The target is the bacterial 10 kDa chaperonin, the co-chaperone that caps the chaperonin folding chamber.

Target sequence: MLEGKKILPNKILVKRVIIKKDRTDSGIIIPDMAEEVTFVGEVILVGDVPAKLQEPIKIGDRVMYPPRAFQKVRVDDIDYALLNYTDVLLFW

The starting design is an 81-residue minibinder: SERLQRALRKVAEVYGENLTEAEKILRYYAIRESGPEAMRLLEEGEPLPIRINPGASEESIEEVARELLRRLEAEEAEENN

Here is the predicted structure of the unmutated complex.
Amino acid sequence: MLEGKKILPNKILVKRVIIKKDRTDSGIIIPDMAEEVTFVGEVILVGDVPAKLQEPIKIGDRVMYPPRAFQKVRVDDIDYALLNYTDVLLFW
Amino acid sequence: SERLQRALRKVAEVYGENLTEAEKILRYYAIRESGPEAMRLLEEGEPLPIRINPGASEESIEEVARELLRRLEAEEAEENN
């Protein structure tokens, strides 16, 4: 529950959507160089953003962002991605 | 990369012919990441309502699209083996 928590203006907190690694039929773990670098996350918190957006990004939306643009944030042993609003490329 | 090019043409058909190549790639990847039902809806001409963030930089869009294209092409090469 993130009720009552505030986030700075122009920031978006995202829980990354990670494609679950699959073992091959032989049980081999996918190597790090083949590790999925996810570009998609689900919005958990949204700070105040410019009113120019006709359809604002909201909690629950999916967003696409550059994989190295985020600041890692740990809350209650869960890792989140903290983004600037402008880091979001697409949302839906 | 015939499958990928066909998919990108479908994206342009469904979302609009004025998309840049980068925008087509990003949209295709987003649909794939949303699961097989989203892919089915794309094929039926009823895609996810994806919006571009007007605050995003063109440079970031192109950079991510380049990396995603490399990933998508590598995936297609593995499927053809």
């Amino acid at each position: 529950m993130l009720e009552g928590k505030k986030i700075l203006p122009n920031k978006i907190l995202v829980k990354r959507v990670i494609i679950k690694k699959d073992r091959t039929d032989s049980g081999i773990i996918i190597p790090d160089m083949a590790e999925e670098v996810t570009f998609v996350g689900e919005v958990i918190l949204v700070g105040d953003v410019p009113a120019k957006l006709q359809e604002p990004i909201k909690i629950g939306d999916r967003v696409m962002y550059p994989p190295r643009a985020f600041q890692k944030v740990r809350v209650d042993d869960i890792d989140y991605a903290l983004l600037n609003y402008t880091d979001v490329l697409l949302f839906w | 990369s015939e499958r990928l090019q066909r998919a990108l043409r479908k994206v342009a058909e469904v979302y609009g012919e004025n998309l840049t190549e980068a925008e087509k790639i990003l949209r295709y990847y987003a649909i794939r990441e949303s699961g097989p039902e989203a892919m089915r809806l794309l094929e039926e001409g009823e895609p996810l309502p994806i919006r571009i963030n007007p605050g995003a930089s063109e440079e970031s869009i192109e950079e991510v699209a380049r990396e995603l294209l490399r990933r998508l092409e590598a995936e297609e090469a593995e499927e053809n083996n």

The site comprises the target's strand from Leu89 to Trp92, nearby Met64, helical Tyr85 and Thr86, and surrounding loops. The binder faces it with helix 2, helix 4 and a long loop. Substitutions are always in the binder, and each trial modifies the best design so far, the incumbent. All structures and binding outcomes are computed, and none has been tested experimentally.

## Trial 1

What would you anticipate from Ile50→Tyr? A predicted decline. Both side chains at this loop position touch target Leu90 and Trp92, but binder Leu26 now loses Leu90. The larger ring may crowd its neighbors.

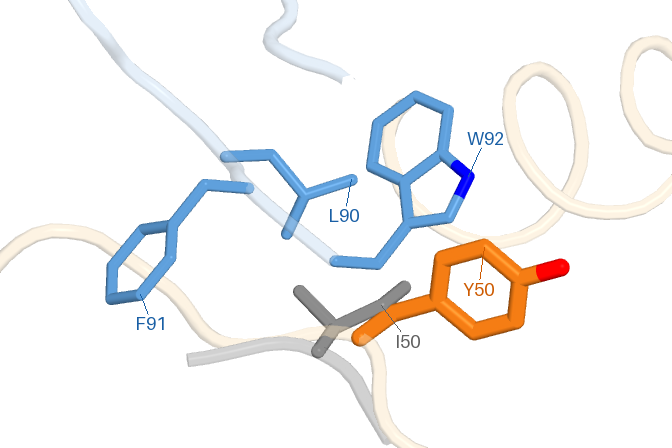
Ile50→Tyr beside target Leu90, Phe91 and Trp92, with the old side chain gray, the new one orange and the target blue. Only one of the repeated predictions is pictured each time, with dashes for its possible hydrogen bonds; a bond that most other predictions lack is treated as absent in the text.

## Trial 2

Only improvements are kept, so does Glu33→Leu qualify? It doesn't; predicted binding is flat. On helix 2, leucine retains target Val40 and adds Ile19 and Thr38, while binder Tyr29 loses target Met64. The extra nonpolar contact brings no net benefit.

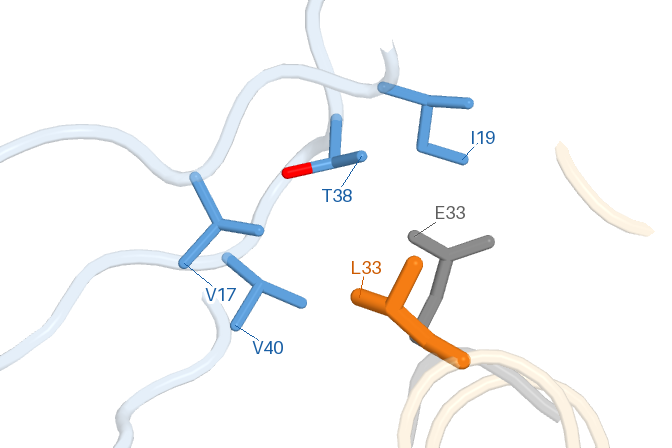
Glu33→Leu with target Val17, Ile19, Thr38 and Val40.

## Trial 3

Which way does Ala30→Leu + Ala65→Gly + Leu68→Ala move binding? Downward, in the model. Leu30 reaches beyond target Trp92 to Val40, Arg62 and Leu90. However, shortening residue 68 gives up target Met64, and binder Leu26 loses Leu89 and Leu90. Residue 65 has no steady contact, but glycine could destabilize helix 4. No single substitution can be blamed.

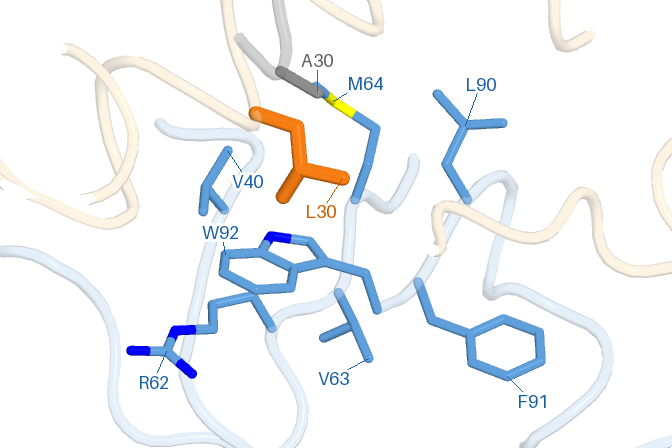
Ala30→Leu with target Val40, Arg62, Met64, Leu90 and Trp92.

## Trial 4

Is Arg32→Lys a help, a hindrance or neither? Neither, by prediction. This helix 2 position keeps its positive charge and has no lasting target contact with either residue.

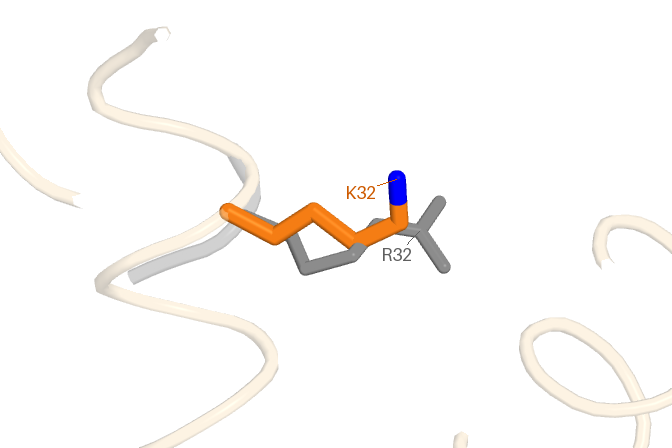
Arg32→Lys, with no target residue close enough to draw.

## Trial 5

Does Gly55→Leu leave binding intact? Yes, and it is predicted to improve it. Glycine only grazes target Thr86, whereas leucine extends from the loop to target Leu53 and Tyr85. Burying this nonpolar surface plausibly explains the gain, despite a lost hydrogen bond from binder Arg71 to target Val37. This variant becomes the incumbent.

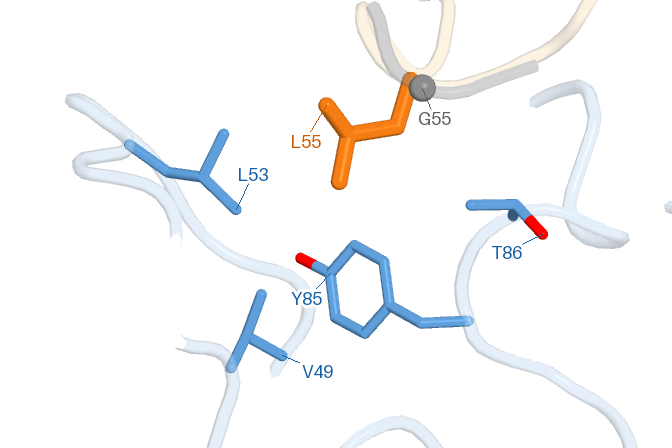
Gly55→Leu with target Val49, Leu53, Tyr85 and Thr86.

## Trial 6

True or false: Ser34→Leu changes binding very little. False; modeled binding deteriorates. On helix 2, a hydrogen bond to target Trp92 gives way to nonpolar contact with it. Either the lost bond or leucine's bulk could be responsible.

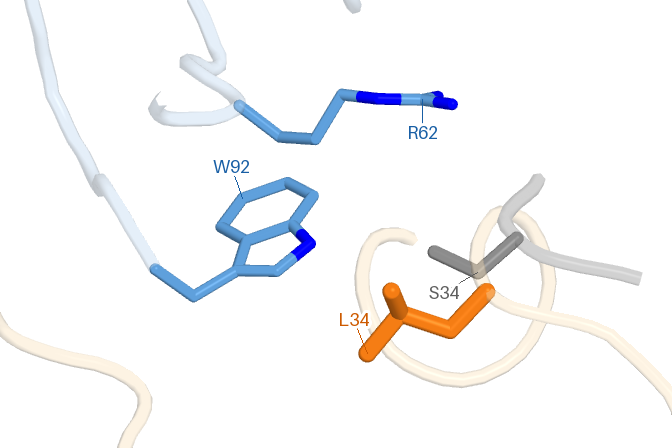
Ser34→Leu with target Arg62 and Trp92.

## Trial 7

What should we expect of Glu33→Leu + Ser57→Pro + Val64→Ile? Essentially no predicted change. Leu33 gives up a hydrogen bond to target Thr38, loop residue Pro57 just brushes Thr86, and Ile64 on helix 4 exchanges target Phe39 for Val37. Binder Ser34 also loses its bond to Trp92, which suggests that bond is dispensable and favors bulk as the explanation for trial 6.

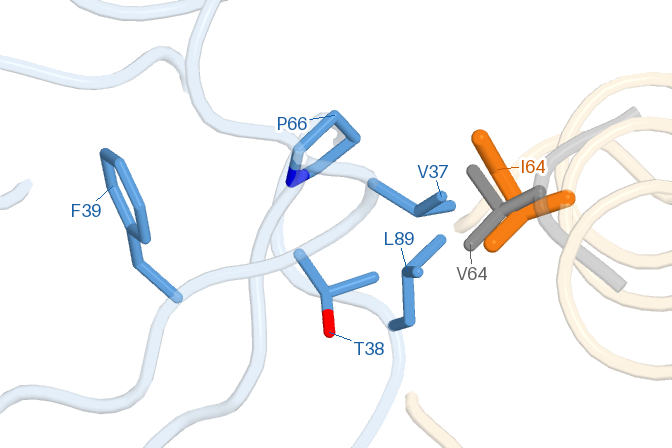
Val64→Ile with target Val37, Thr38, Phe39, Pro66 and Leu89.

## Trial 8

Does Glu33→Asp + Leu55→Val + Glu67→Arg earn a place? It doesn't; computed binding stays about level. The shorter Asp33 scarcely reaches the target. Val55 keeps target Tyr85 but trades Leu53 for Thr86, and Arg67 on helix 4 forms a salt bridge with target Glu35. Gains and losses may cancel.

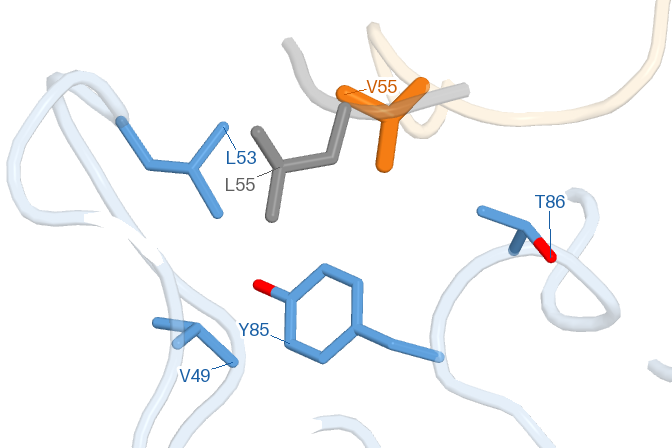
Leu55→Val with target Val49, Leu53, Tyr85 and Thr86.

## Trial 9

In which direction does Leu48→Ile + Arg51→Asn + Leu55→Tyr shift binding? The prediction is downward. Along the loop, Ile48 largely withdraws from target Trp92. Neutral Asn51 keeps the backbone pairing with target Phe91 but cannot retain the salt bridge to target Glu55. Tyr55 touches the same residues as leucine. The lost charge pair is one possible cause, but is not isolated.

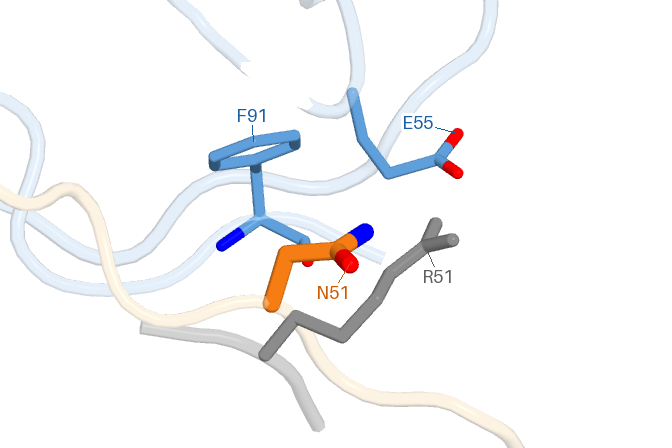
Arg51→Asn with target Glu55 and Phe91.

## Trial 10

What is the verdict on Val64→Ile alone: help, hindrance or neither? Neither, in the model. Both branched side chains meet target Phe39, Pro66 and Leu89, so the extra carbon seems to fit without adding much.

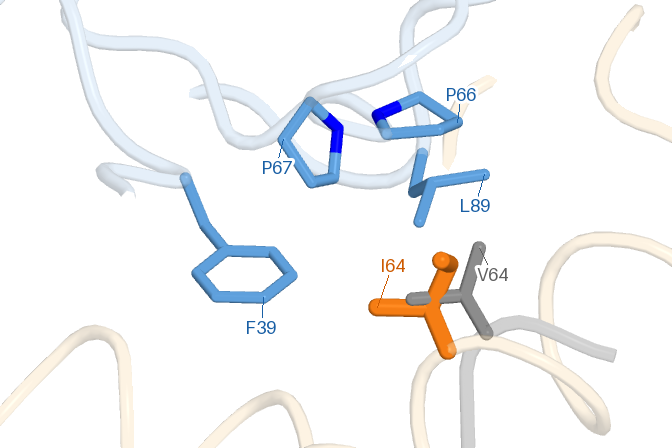
Val64→Ile with target Phe39, Pro66, Pro67 and Leu89.

## Trial 11

Does binding hold up under Tyr29→Ala + Ser60→Gln + Ile61→Asp? No, it is predicted to suffer. Removing the ring from helix 2 forfeits target Phe39 and most contact with Met64. On helix 4, Gln60 gains target Pro66 and Leu89, but Asp61 puts a charge near that nonpolar leucine. Binder Leu26 and Ile52 both lose Leu90, suggesting a loosened hydrophobic cluster.

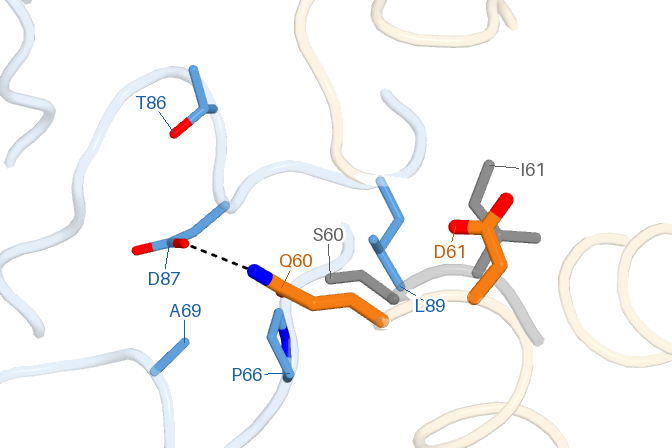
Ser60→Gln + Ile61→Asp with target Pro66, Thr86, Asp87 and Leu89.

## Trial 12

True or false: Leu26→Phe makes little difference against the incumbent. False; predicted binding worsens. From helix 2, leucine spans target Met64, Leu89 and Leu90, while phenylalanine keeps only Leu89. Binder Tyr29 and Ile52 lose contacts too. The rigid ring apparently fits poorly, although it is also hydrophobic.

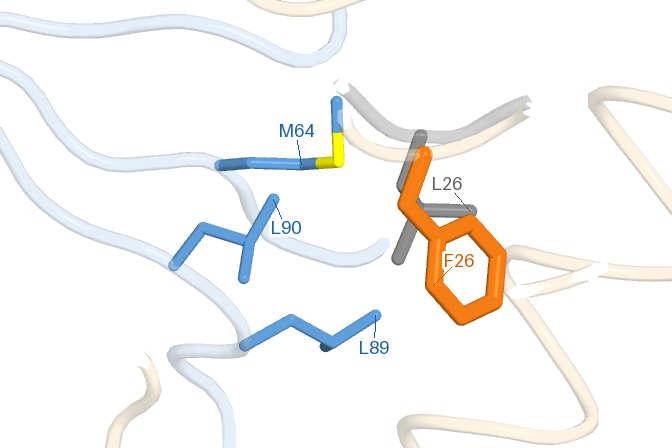
Leu26→Phe with target Met64, Leu89 and Leu90.

## Trial 13

What outcome would you expect for Ile52→Val? Essentially no change in modeled binding. The smaller loop residue still rests against target Leu90, and binder Ile61 gains Leu89, so the missing carbon appears expendable.

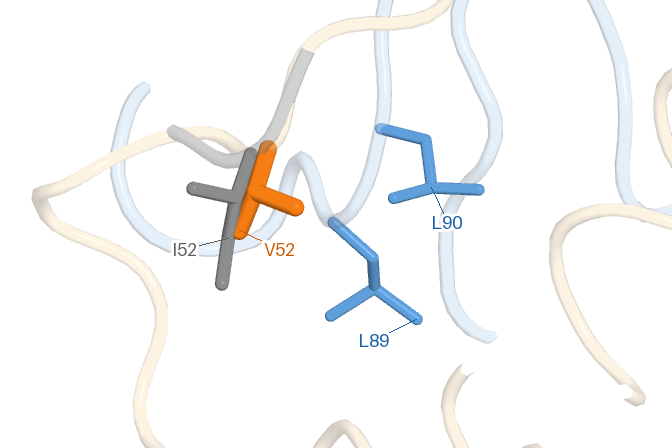
Ile52→Val with target Leu89 and Leu90.

## Trial 14

Does Glu33→Val qualify as an improvement? It doesn't; the prediction is flat. Valine replaces the hydrogen bond to target Thr38 with close contact to Ile19, Thr38 and Val40. As with leucine, polar and nonpolar interactions seem roughly interchangeable here.

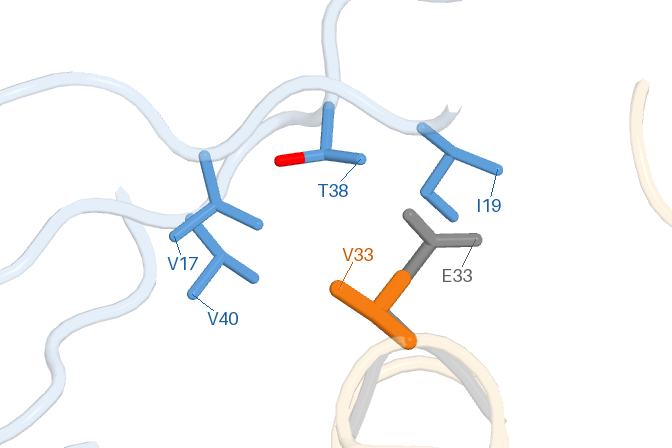
Glu33→Val with target Val17, Ile19, Thr38 and Val40.

## Trial 15

Where does Glu33→Arg + Asn53→Leu + Pro54→Asp send binding? Sharply downward, by prediction. The model finds no reliable bound arrangement, so new contacts cannot be read. In the incumbent, Asn53 hydrogen-bonds to the backbone of target Tyr85 and Val88, which leucine's side chain cannot do. That loss is a likely cause, though reversing the charge at 33 or removing the loop's proline may contribute.

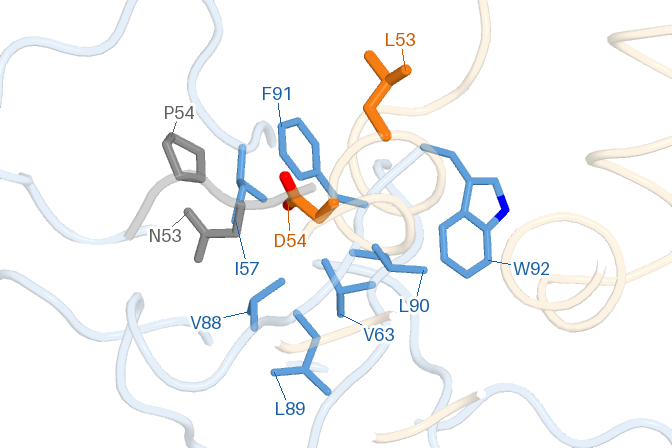
Asn53→Leu + Pro54→Asp, laid onto the incumbent's pose, with target Ile57, Val63 and Val88 through Trp92.

## Trial 16

Does Leu26→Val + Ile52→Met + Ala56→Val help, hinder or do neither? It hinders predicted binding. The shorter Val26 misses target Met64, and binder Val64 loses Phe39. In the loop, Met52 keeps target Leu90 and Val56 adds Val88. A poorer fit at 26 would agree with trial 12, but the other substitutions could share responsibility.

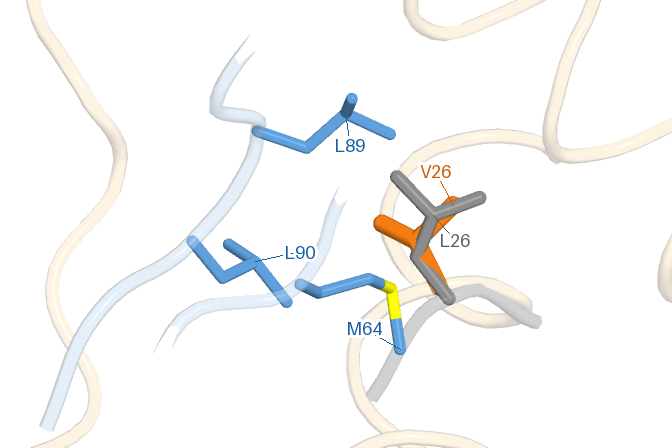
Leu26→Val with target Met64, Leu89 and Leu90.

## Trial 17

Does Tyr29→Val + Pro49→Arg + Arg51→Lys leave binding intact? Yes, essentially untouched in the model. Val29 keeps target Met64 without Phe39, so the ring seems unnecessary. Lys51 preserves the backbone pairing with target Phe91, while Arg49 takes over the salt bridge to target Glu55 and may thereby compensate.

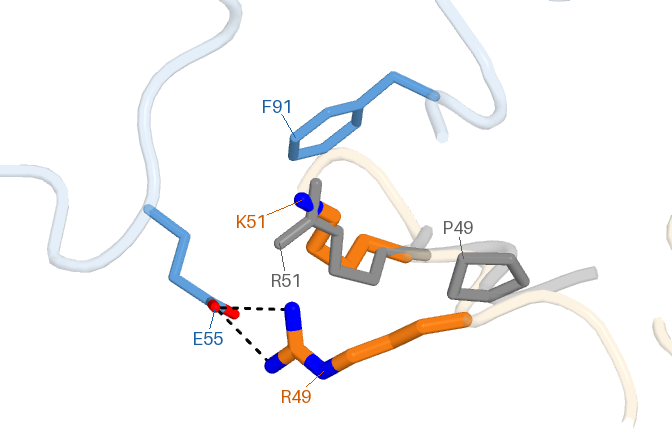
Arg51→Lys + Pro49→Arg with target Glu55 and Phe91.

## Trial 18

True or false: Arg27→Trp changes binding very little. True, as predicted by the model. Arginine on helix 2 hardly reaches target Leu90, and tryptophan lies against it, but that added contact alone yields no clear gain.

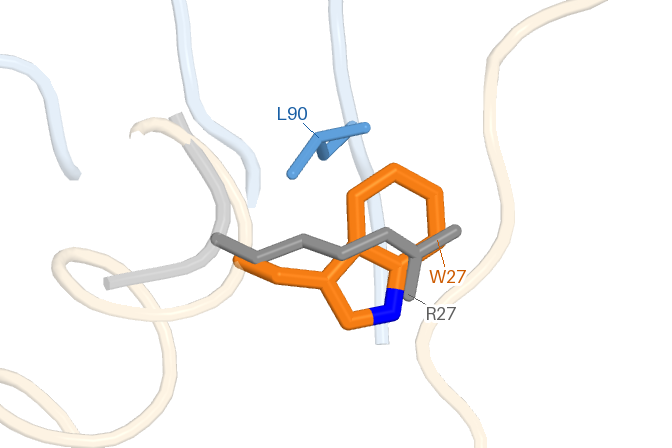
Arg27→Trp with target Leu90.

## Trial 19

What would you anticipate from Arg27→Ile + Ala30→Leu + Val64→Ile? A predicted improvement, giving a new incumbent. Ile27 meets target Leu90, and Leu30 extends from Trp92 to Met64 and Leu90. Ile64 keeps target Pro66 and Leu89 but leaves Phe39, as binder Glu67 and Leu68 gain Val37. Binder Tyr29 loses Phe39 and Met64.

Fuller coverage around Leu90 is a plausible reason for the gain. Yet Ile64 was neutral alone, Leu30 also appeared in the decline of trial 3, and Ile27 is never isolated, so the credit belongs to the combination.

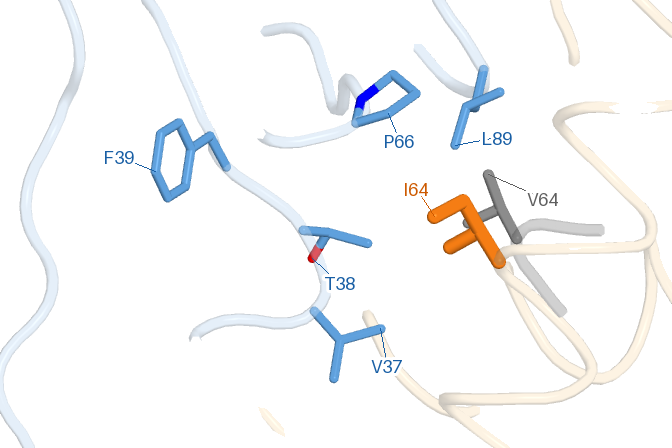
Val64→Ile with target Val37, Thr38, Phe39, Pro66 and Leu89.

## What the target wants

The best design carries Arg27→Ile + Ala30→Leu + Gly55→Leu + Val64→Ile and is predicted to bind far better than the start, with a confidently modeled interface.

Final sequence: SERLQRALRKVAEVYGENLTEAEKILIYYLIRESGPEAMRLLEEGEPLPIRINPLASEESIEEIARELLRRLEAEEAEENN

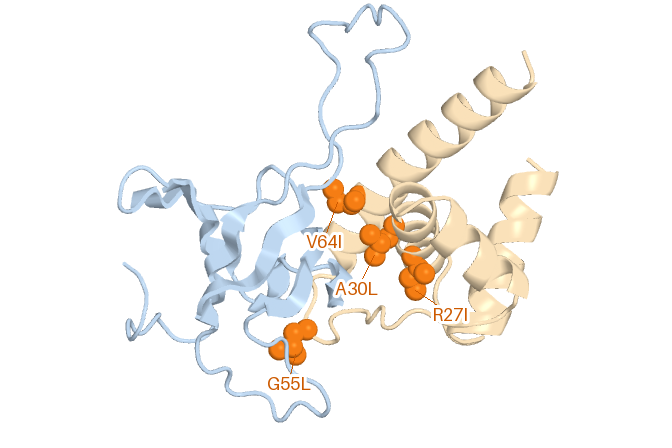
The final complex, with the target pale blue, the binder pale orange and side chains that differ from the start as orange spheres.

The predictions favor aliphatic side chains over the target's Met64, Leu89, Leu90 and Trp92. Binder Leu26, Ile27, Leu30, Ile52 and Ile64 supply this cover, with valine also acceptable at 52 and 64. Leucine at binder position 55 adds a second nonpolar contact, around target Leu53 and Tyr85.

They also favor keeping the loop's polar attachments: backbone pairing of binder residues 51 and 53 with target Phe91 and Leu89, the hydrogen bonds of Asn53, and a positive side chain near target Glu55. The evidence for those side chains comes from combined substitutions and is less certain.

The modeled results argue against phenylalanine at binder position 26, tyrosine at 50 and leucine at 34, each unfavorable alone. Position 33 tolerates glutamate, leucine or valine without clear benefit. Nonpolar surface appears to help only where its shape fits the target and leaves the surrounding interface well seated.